# Minibinder variants against a bacterial twin-arginine translocation pathway signal protein

Target sequence: MYYNRRGFLTIGAQAAVSCLFPMSAIASINRLSTPERRLSFYNTHTHERLEVCYYTQGRHQPGALRKINYIFRDHYSGEIKPIHKDLIDFLHTISKTIGDGAQFHIISGYRSPETNAMLRKKTKAVAKNSLHMKGKAADIRVPDCDTKRLSNICMKLQAGGVGYYPESDFVHVDTGDVRCW

Starting binder sequence: QHIFGVSIDTYKKVLEKFIDVRDELYRLYKEDTPENNIKLNRIIREIGKELGVSVDEASYLFWELAEILKEQGKTTFTREGLVEAFEVLAKEYQ

Predicted starting complex, target first:
């Protein structure tokens, strides 16, 4: 029986191109159809916004990465540290899973060692060697995606650590060992 | 005429202070420990304070230069490299 619906060819072309193909098997297809990777941020403490294409033409874009480093800076001290590309790519995969128009509200990005020590005095939940100090972690929420659903999405990706904080209404993600809490 | 809201002339003064201590900045930058990060952040902040530049403005300049040099494959901070990286950054604001 031939097909009543014709979605399978369209699904294959778009889904295969966007982010999930093995790179070795599809290198020539990737040159023609490698999607740009875009992210949208709102910093909840500084009220800054950033929409950026950080990956195009098969490469991470250094200027865009530097803008991301800035909006992720320590909002207590103003200090900046480069954010690891693996974290940025994890956020992109999360946004693709949520769907079009996802904007990450940044609750916390980089934490200077002094900021991390200050926060540890307030609660033992803040780790002494927090990955926020390495630019490998972010505390996020997404409008239009409730925080429980966001945490489940992050955990299923198995790309690092995921912490669910329903009372404060955010999810912690990092690029350390796969673990959740 | 401005980078990140800071005049070119002011940022050139900050750049010269970074150049004066470039070997210490590089030593602290290359080994990413909490102790080195504290010292690195302190030097950047103190240079900014001396020149009337806020923490985020001074930190922005340092990390933009460091990232440009990293992208260029540089393995240390030289006067010539830092000046060249500053020129690259300034062109992005034109």

All structures and effects on binding described here are computed predictions, and none has been measured.

## Helix 3 and the target loop around Gly78

Design 1 introduces Ser59Glu into the starting binder, the first template. Ser59 lies against target Ile80 and hydrogen-bonds to its backbone. Predicted affinity is much lower. The variant cannot be placed reliably on the target, perhaps because a long, charged side chain does not fit so near the loop backbone.

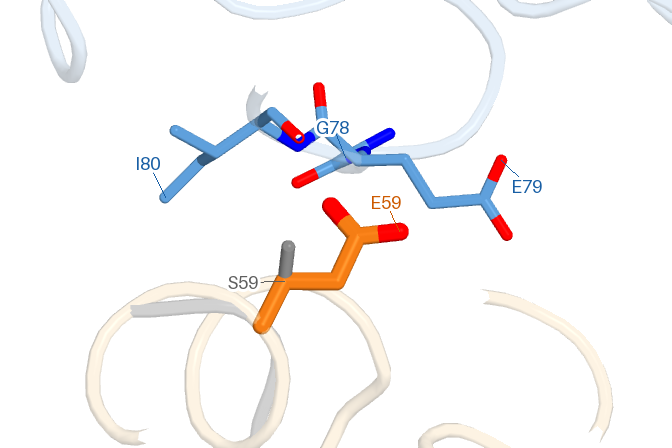
Ser59Glu is overlaid on the template's pose near target Gly78, Glu79 and Ile80, with the old side chain gray, the new one orange and target residues blue. Here and below, any dashes link polar atoms that lie close in one sampled model; only those that persist from model to model count as bonds in the text.

Design 2 carries Val55Ser, replacing a side chain that rests on target Gly78 and Glu79. The result is a far lower predicted affinity. Serine only grazes target Ser77 and Gly78, suggesting that valine's methyl groups are needed to cover this stretch.

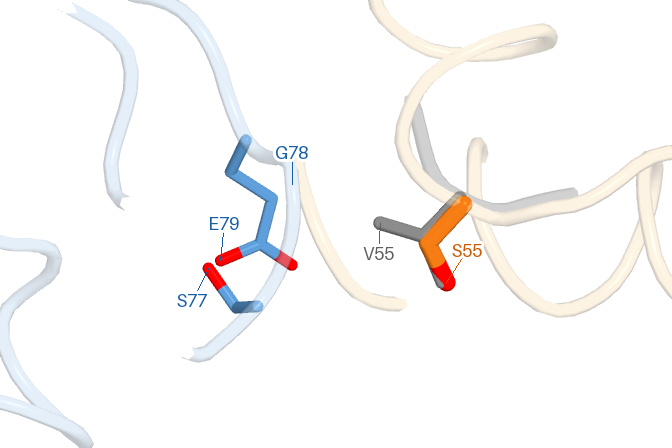
Val55Ser is shown with target Ser77, Gly78 and Glu79.

## Helix 4 and the start of helix 3

In design 3, Glu92Ser replaces a helix 4 residue that forms a salt bridge with target Arg66. Predicted affinity is essentially unchanged. Ser92 makes no lasting contact, but binder Glu64 and Glu71 also pair with Arg66 in this template and may compensate.

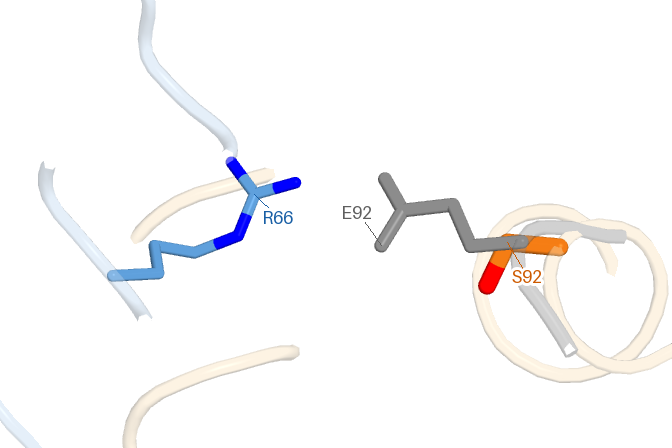
Glu92Ser is shown with target Arg66.

Design 4 tests Asp56Ser, where the aspartate lies against target Gly78. Predicted affinity is higher, and this design becomes the template. Ser56 hydrogen-bonds to the Gly78 backbone, plausibly because a hydroxyl can donate a hydrogen bond and a carboxylate cannot. Elsewhere, binder Trp63 gains contact with target Lys81, while binder Glu71 loses its salt bridge to target Arg66.

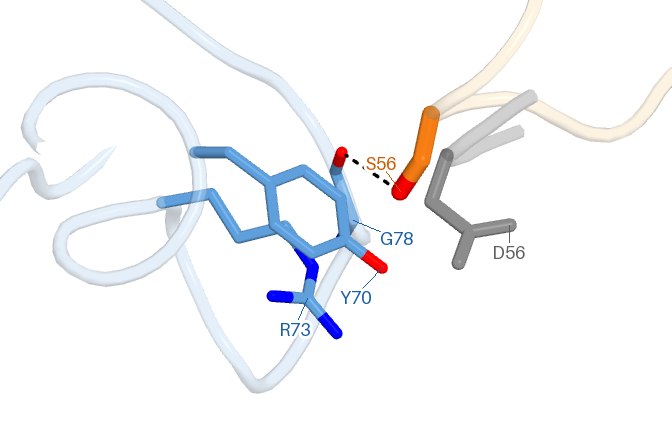
Asp56Ser appears beside target Tyr70, Arg73 and Gly78.

Design 5 makes the mutation Glu57Asp at a position with no persistent target contact. Predicted affinity stays about level, so Glu57 is retained. Asp57 brushes target Tyr70 and binder Ser56 gains a hydrogen bond to target Arg73, apparently with little net benefit.

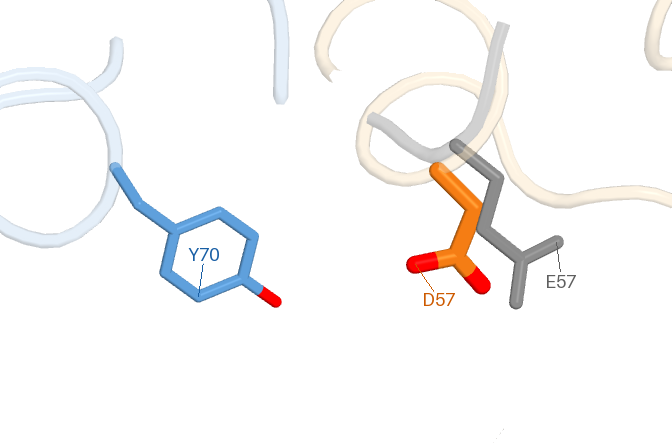
Glu57Asp is shown with target Tyr70.

Design 6 changes the same noncontacting residue with Glu57Asn. It has higher predicted affinity and is the new template. Asn57 only skims target Tyr70, while binder Ser56 and Asn37 gain hydrogen bonds to target Arg73 and Lys81, respectively, and bonds to target Tyr110 are lost. Because the similarly sized aspartate also produces the Arg73 bond, removal of the negative charge is the likelier explanation.

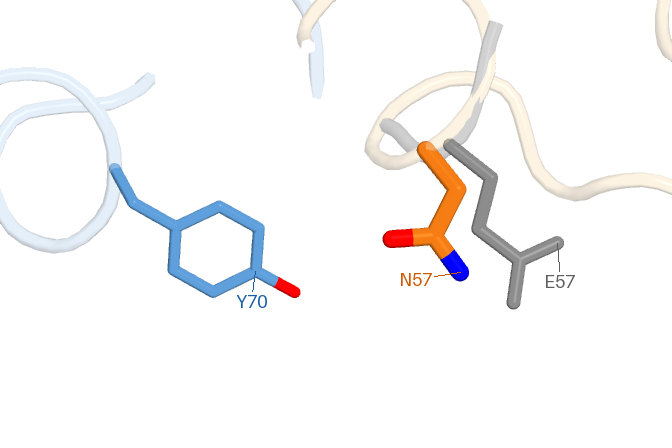
Glu57Asn is shown with target Tyr70.

## The surfaces around target Ile80, Lys81 and Pro113

Design 7, Ser59Arg, replaces the serine that bonds to the backbone of target Ile80. Predicted affinity falls far below the template's. No reliable binding arrangement emerges, as with glutamate, which suggests a problem of size more than charge.

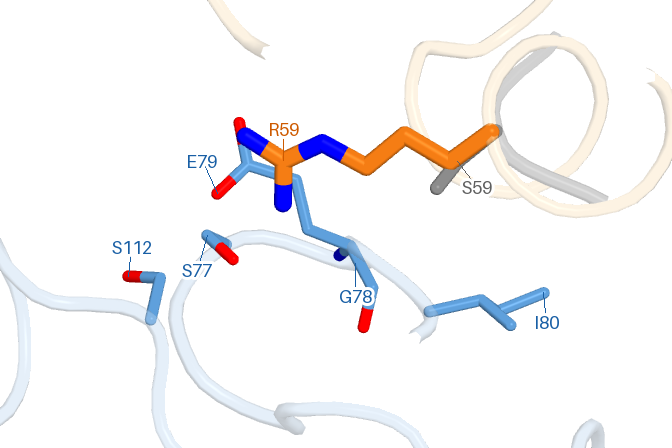
Ser59Arg is overlaid on the template's pose near target Ser77 to Ile80 and Ser112.

In design 8, Pro34Val alters a helix 2 residue that sits against target Pro113. Predicted affinity is lower. Valine keeps that contact, although binder Ile38 loses its packing against target Glu114. The rigid proline ring may position this end of the helix better.

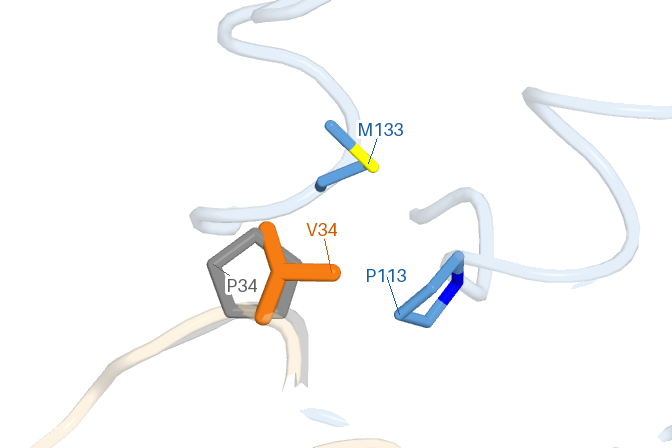
Pro34Val appears with target Pro113 and Met133.

Design 9 introduces Ser59Phe at the hydrogen bond to target Ile80. This gives much lower predicted affinity. The ring touches target Glu79 and Ile80, but the backbone bond is gone and binder Pro34 leaves target Pro113. The added bulk probably holds the surfaces apart.

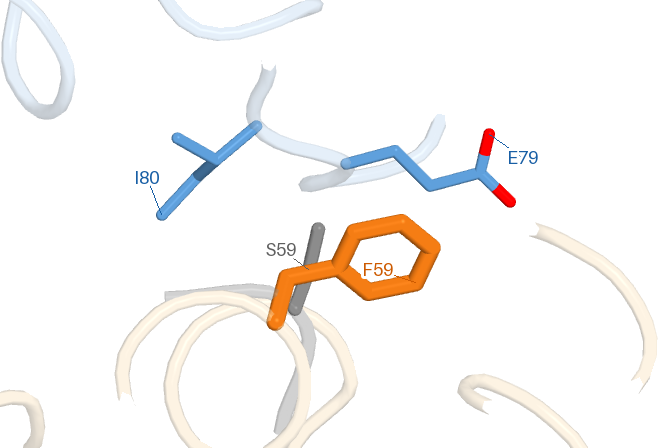
Ser59Phe is shown with target Glu79 and Ile80.

Design 10, Ser59Val, puts a small branched residue in place of the same hydrogen-bonding serine. Predicted affinity is again far lower, and the binder's placement is uncertain. All four replacements are larger than serine and lack its hydroxyl, so both features may matter.

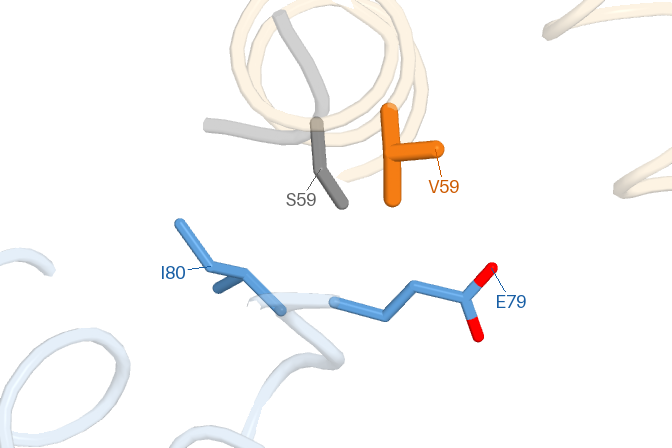
Ser59Val is shown with target Glu79 and Ile80.

Design 11 carries Asp32Tyr in a binder loop, where Asp32 forms a salt bridge with target Lys81 and a backbone hydrogen bond to target Lys134. Predicted affinity is sharply lower. Tyrosine lies against both lysines, and binder Asn37 loses its bond to Lys81. Aromatic packing seems a poor substitute for charge pairing at this basic patch.

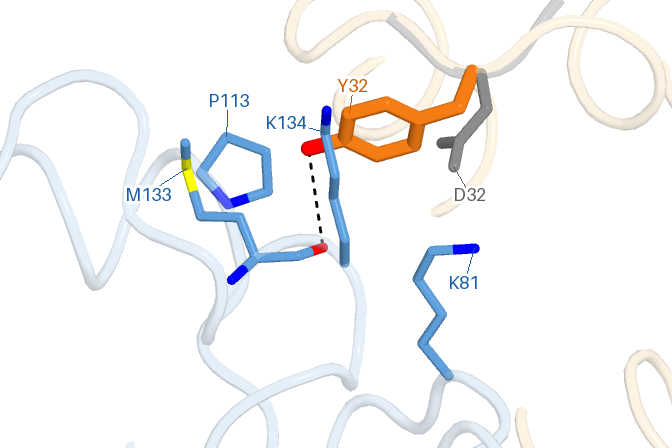
Asp32Tyr appears among target Lys81, Pro113, Met133 and Lys134.

## The surfaces around target Arg66 and Pro82

In design 12, Glu92Gln neutralizes a side chain that both lies against target Arg66 and pairs with its charge. Much lower predicted affinity follows. Gln92 hydrogen-bonds to Arg66, while binder Tyr60 and Trp63 lose packing against target Tyr70 and Ile80, respectively. The contrast with Glu92Ser may reflect the changed template: with the binder's Glu71 salt bridge lost in design 4, the charge at position 92 could matter more.

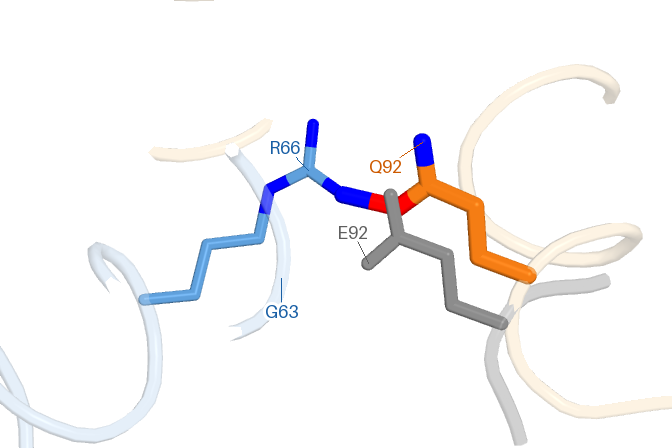
Glu92Gln is shown with target Gly63 and Arg66.

Design 13 uses Glu67Asp to shorten a helix 3 side chain that touches target Pro82. Predicted affinity is far lower. Asp67 has no stable target contact, and binder Tyr60 and Trp63 lose the same packing as in design 12. Since charge is preserved, reach is probably what counts.

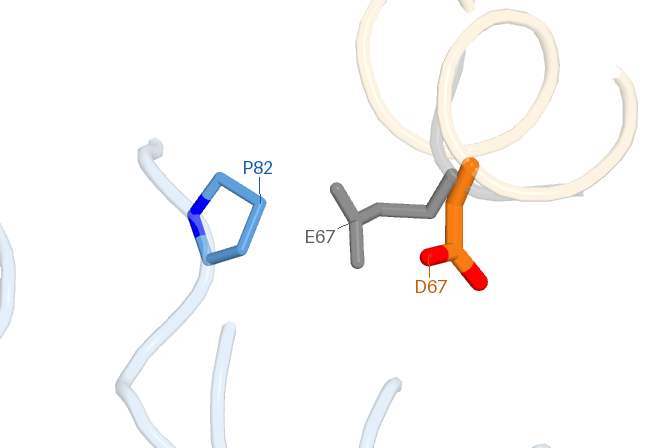
Glu67Asp is shown with target Pro82.

Design 14, Glu92Ile, swaps the acidic partner of target Arg66 for a hydrophobic residue. Its predicted affinity is much lower than the template's. Isoleucine scarcely reaches the arginine, and binder Tyr60 and Trp63 again lose packing, consistent with the salt bridge steadying the wider interface in this template.

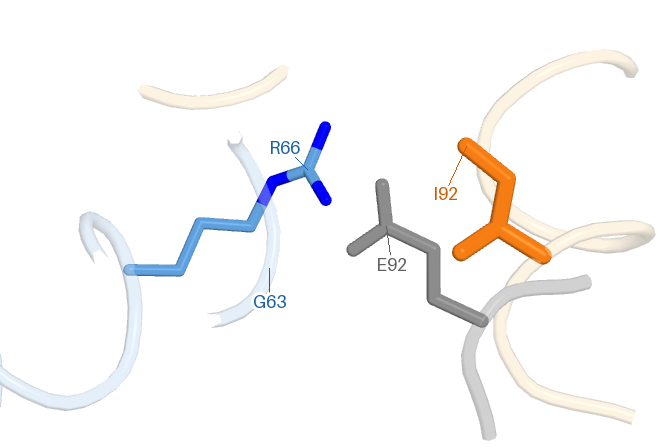
Glu92Ile appears beside target Gly63 and Arg66.

Design 15 introduces Glu64Asp in helix 3, where the glutamate rests on target Arg66 and hydrogen-bonds to target Asn69. Predicted affinity is lower. Asp64 trades the Asn69 bond for a salt bridge with Arg66, while binder Tyr60 and Glu92 stop packing against that arginine. The shorter acid may draw Arg66 away from its other partners.

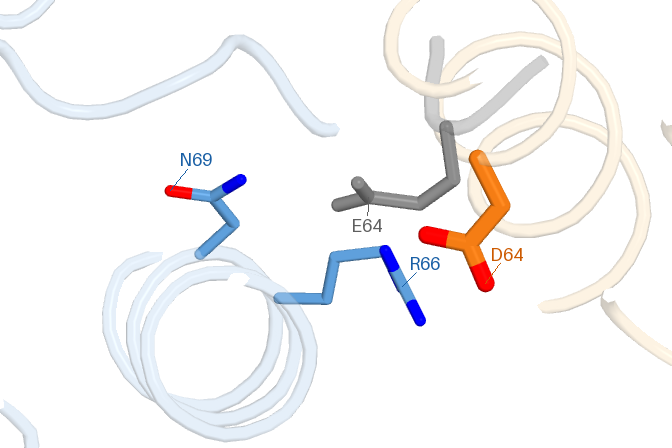
Glu64Asp is shown with target Arg66 and Asn69.

Design 16 applies Glu64Ser to the same neighbor of target Arg66 and Asn69. Predicted affinity is higher, making this the template. Ser64 still touches Arg66 but lacks the Asn69 bond. Binder Ser56, Ser59 and Glu71 gain packing against target Arg73, Ile80 and Pro62, respectively, although binder Trp63 and Glu92 lose some. A small, neutral residue may let helix 3 settle more closely.

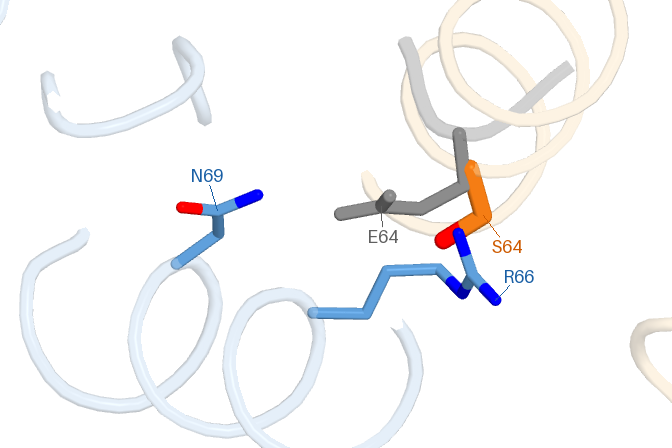
Glu64Ser is shown with target Arg66 and Asn69.

## The contact with target Gly78 and Glu79

Design 17, Val55Pro, replaces the valine covering target Gly78 and Glu79. Predicted affinity is far lower, and no dependable complex is obtained. Proline probably cannot reproduce valine's branched surface, and it may also distort the start of helix 3.

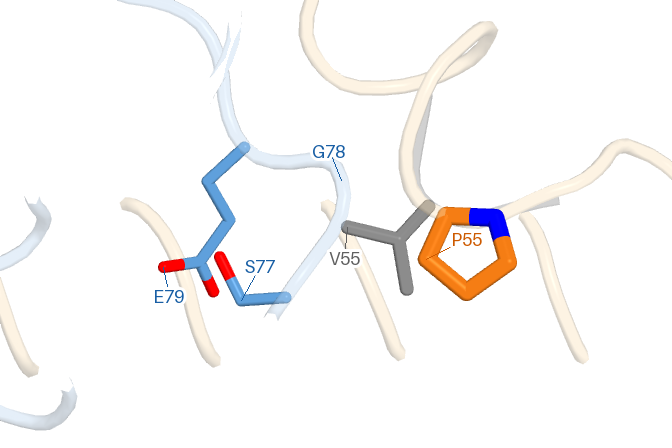
Val55Pro is overlaid on the template's pose near target Ser77, Gly78 and Glu79.

Design 18 trims that loop-covering side chain with Val55Ala. The mutation leaves predicted affinity much lower. Ala55 makes no sustained contact, and the binder shifts on the target. Together with the serine and proline variants, this suggests that valine's shape helps hold the binder in register.

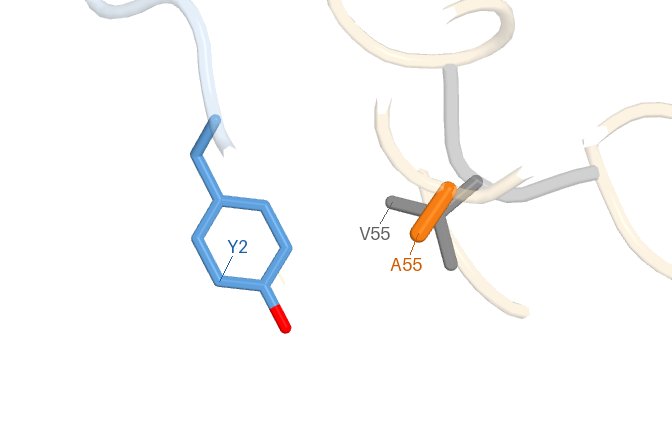
Val55Ala is shown with target Tyr2, with the template binder overlaid on the new pose.

## The interface as a whole

The best design overall is design 16, Asp56Ser + Glu57Asn + Glu64Ser. Its interface is modelled with confidence, and its predicted affinity is much higher than the starting binder's.

Final binder sequence: QHIFGVSIDTYKKVLEKFIDVRDELYRLYKEDTPENNIKLNRIIREIGKELGVSVSNASYLFWSLAEILKEQGKTTFTREGLVEAFEVLAKEYQ

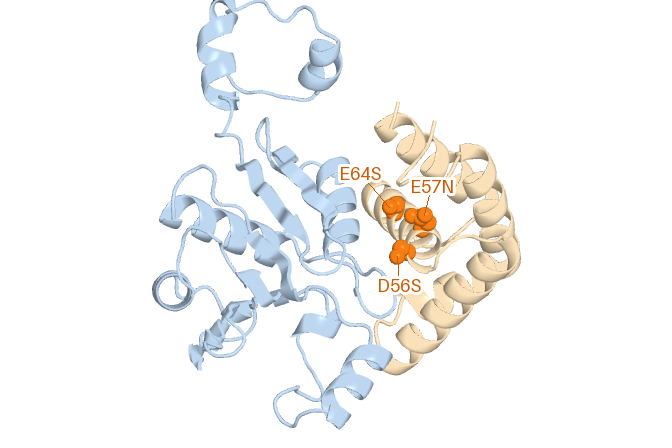
The final complex has the target in pale blue and the binder in pale orange, with side chains that differ from the start as orange spheres.

The predictions favor a binder whose helix 3 fits closely along the target loop from Gly78 to Pro82. On the binder, this calls for branched, hydrophobic Val55, small hydroxyl side chains at 56 and 59 that bond to the target backbone, and the full length of Glu67. Binder Tyr60 and Trp63 supply aromatic packing around target Ile80, although neither is varied here.

On one flank, the predictions favor binder Asp32 opposite target Lys81 and binder Pro34 against target Pro113. On the other, they favor binder Glu92 opposite target Arg66, at least when other acidic partners are scarce. Additional acids are not necessarily useful, as neutral Asn57 and Ser64 are preferred to either acid at those binder positions. The mutations to avoid are those that enlarge binder position 59, shrink or reshape 55, shorten 67, replace Pro34 with valine, or remove the charge at 32 or, in the later template, at 92.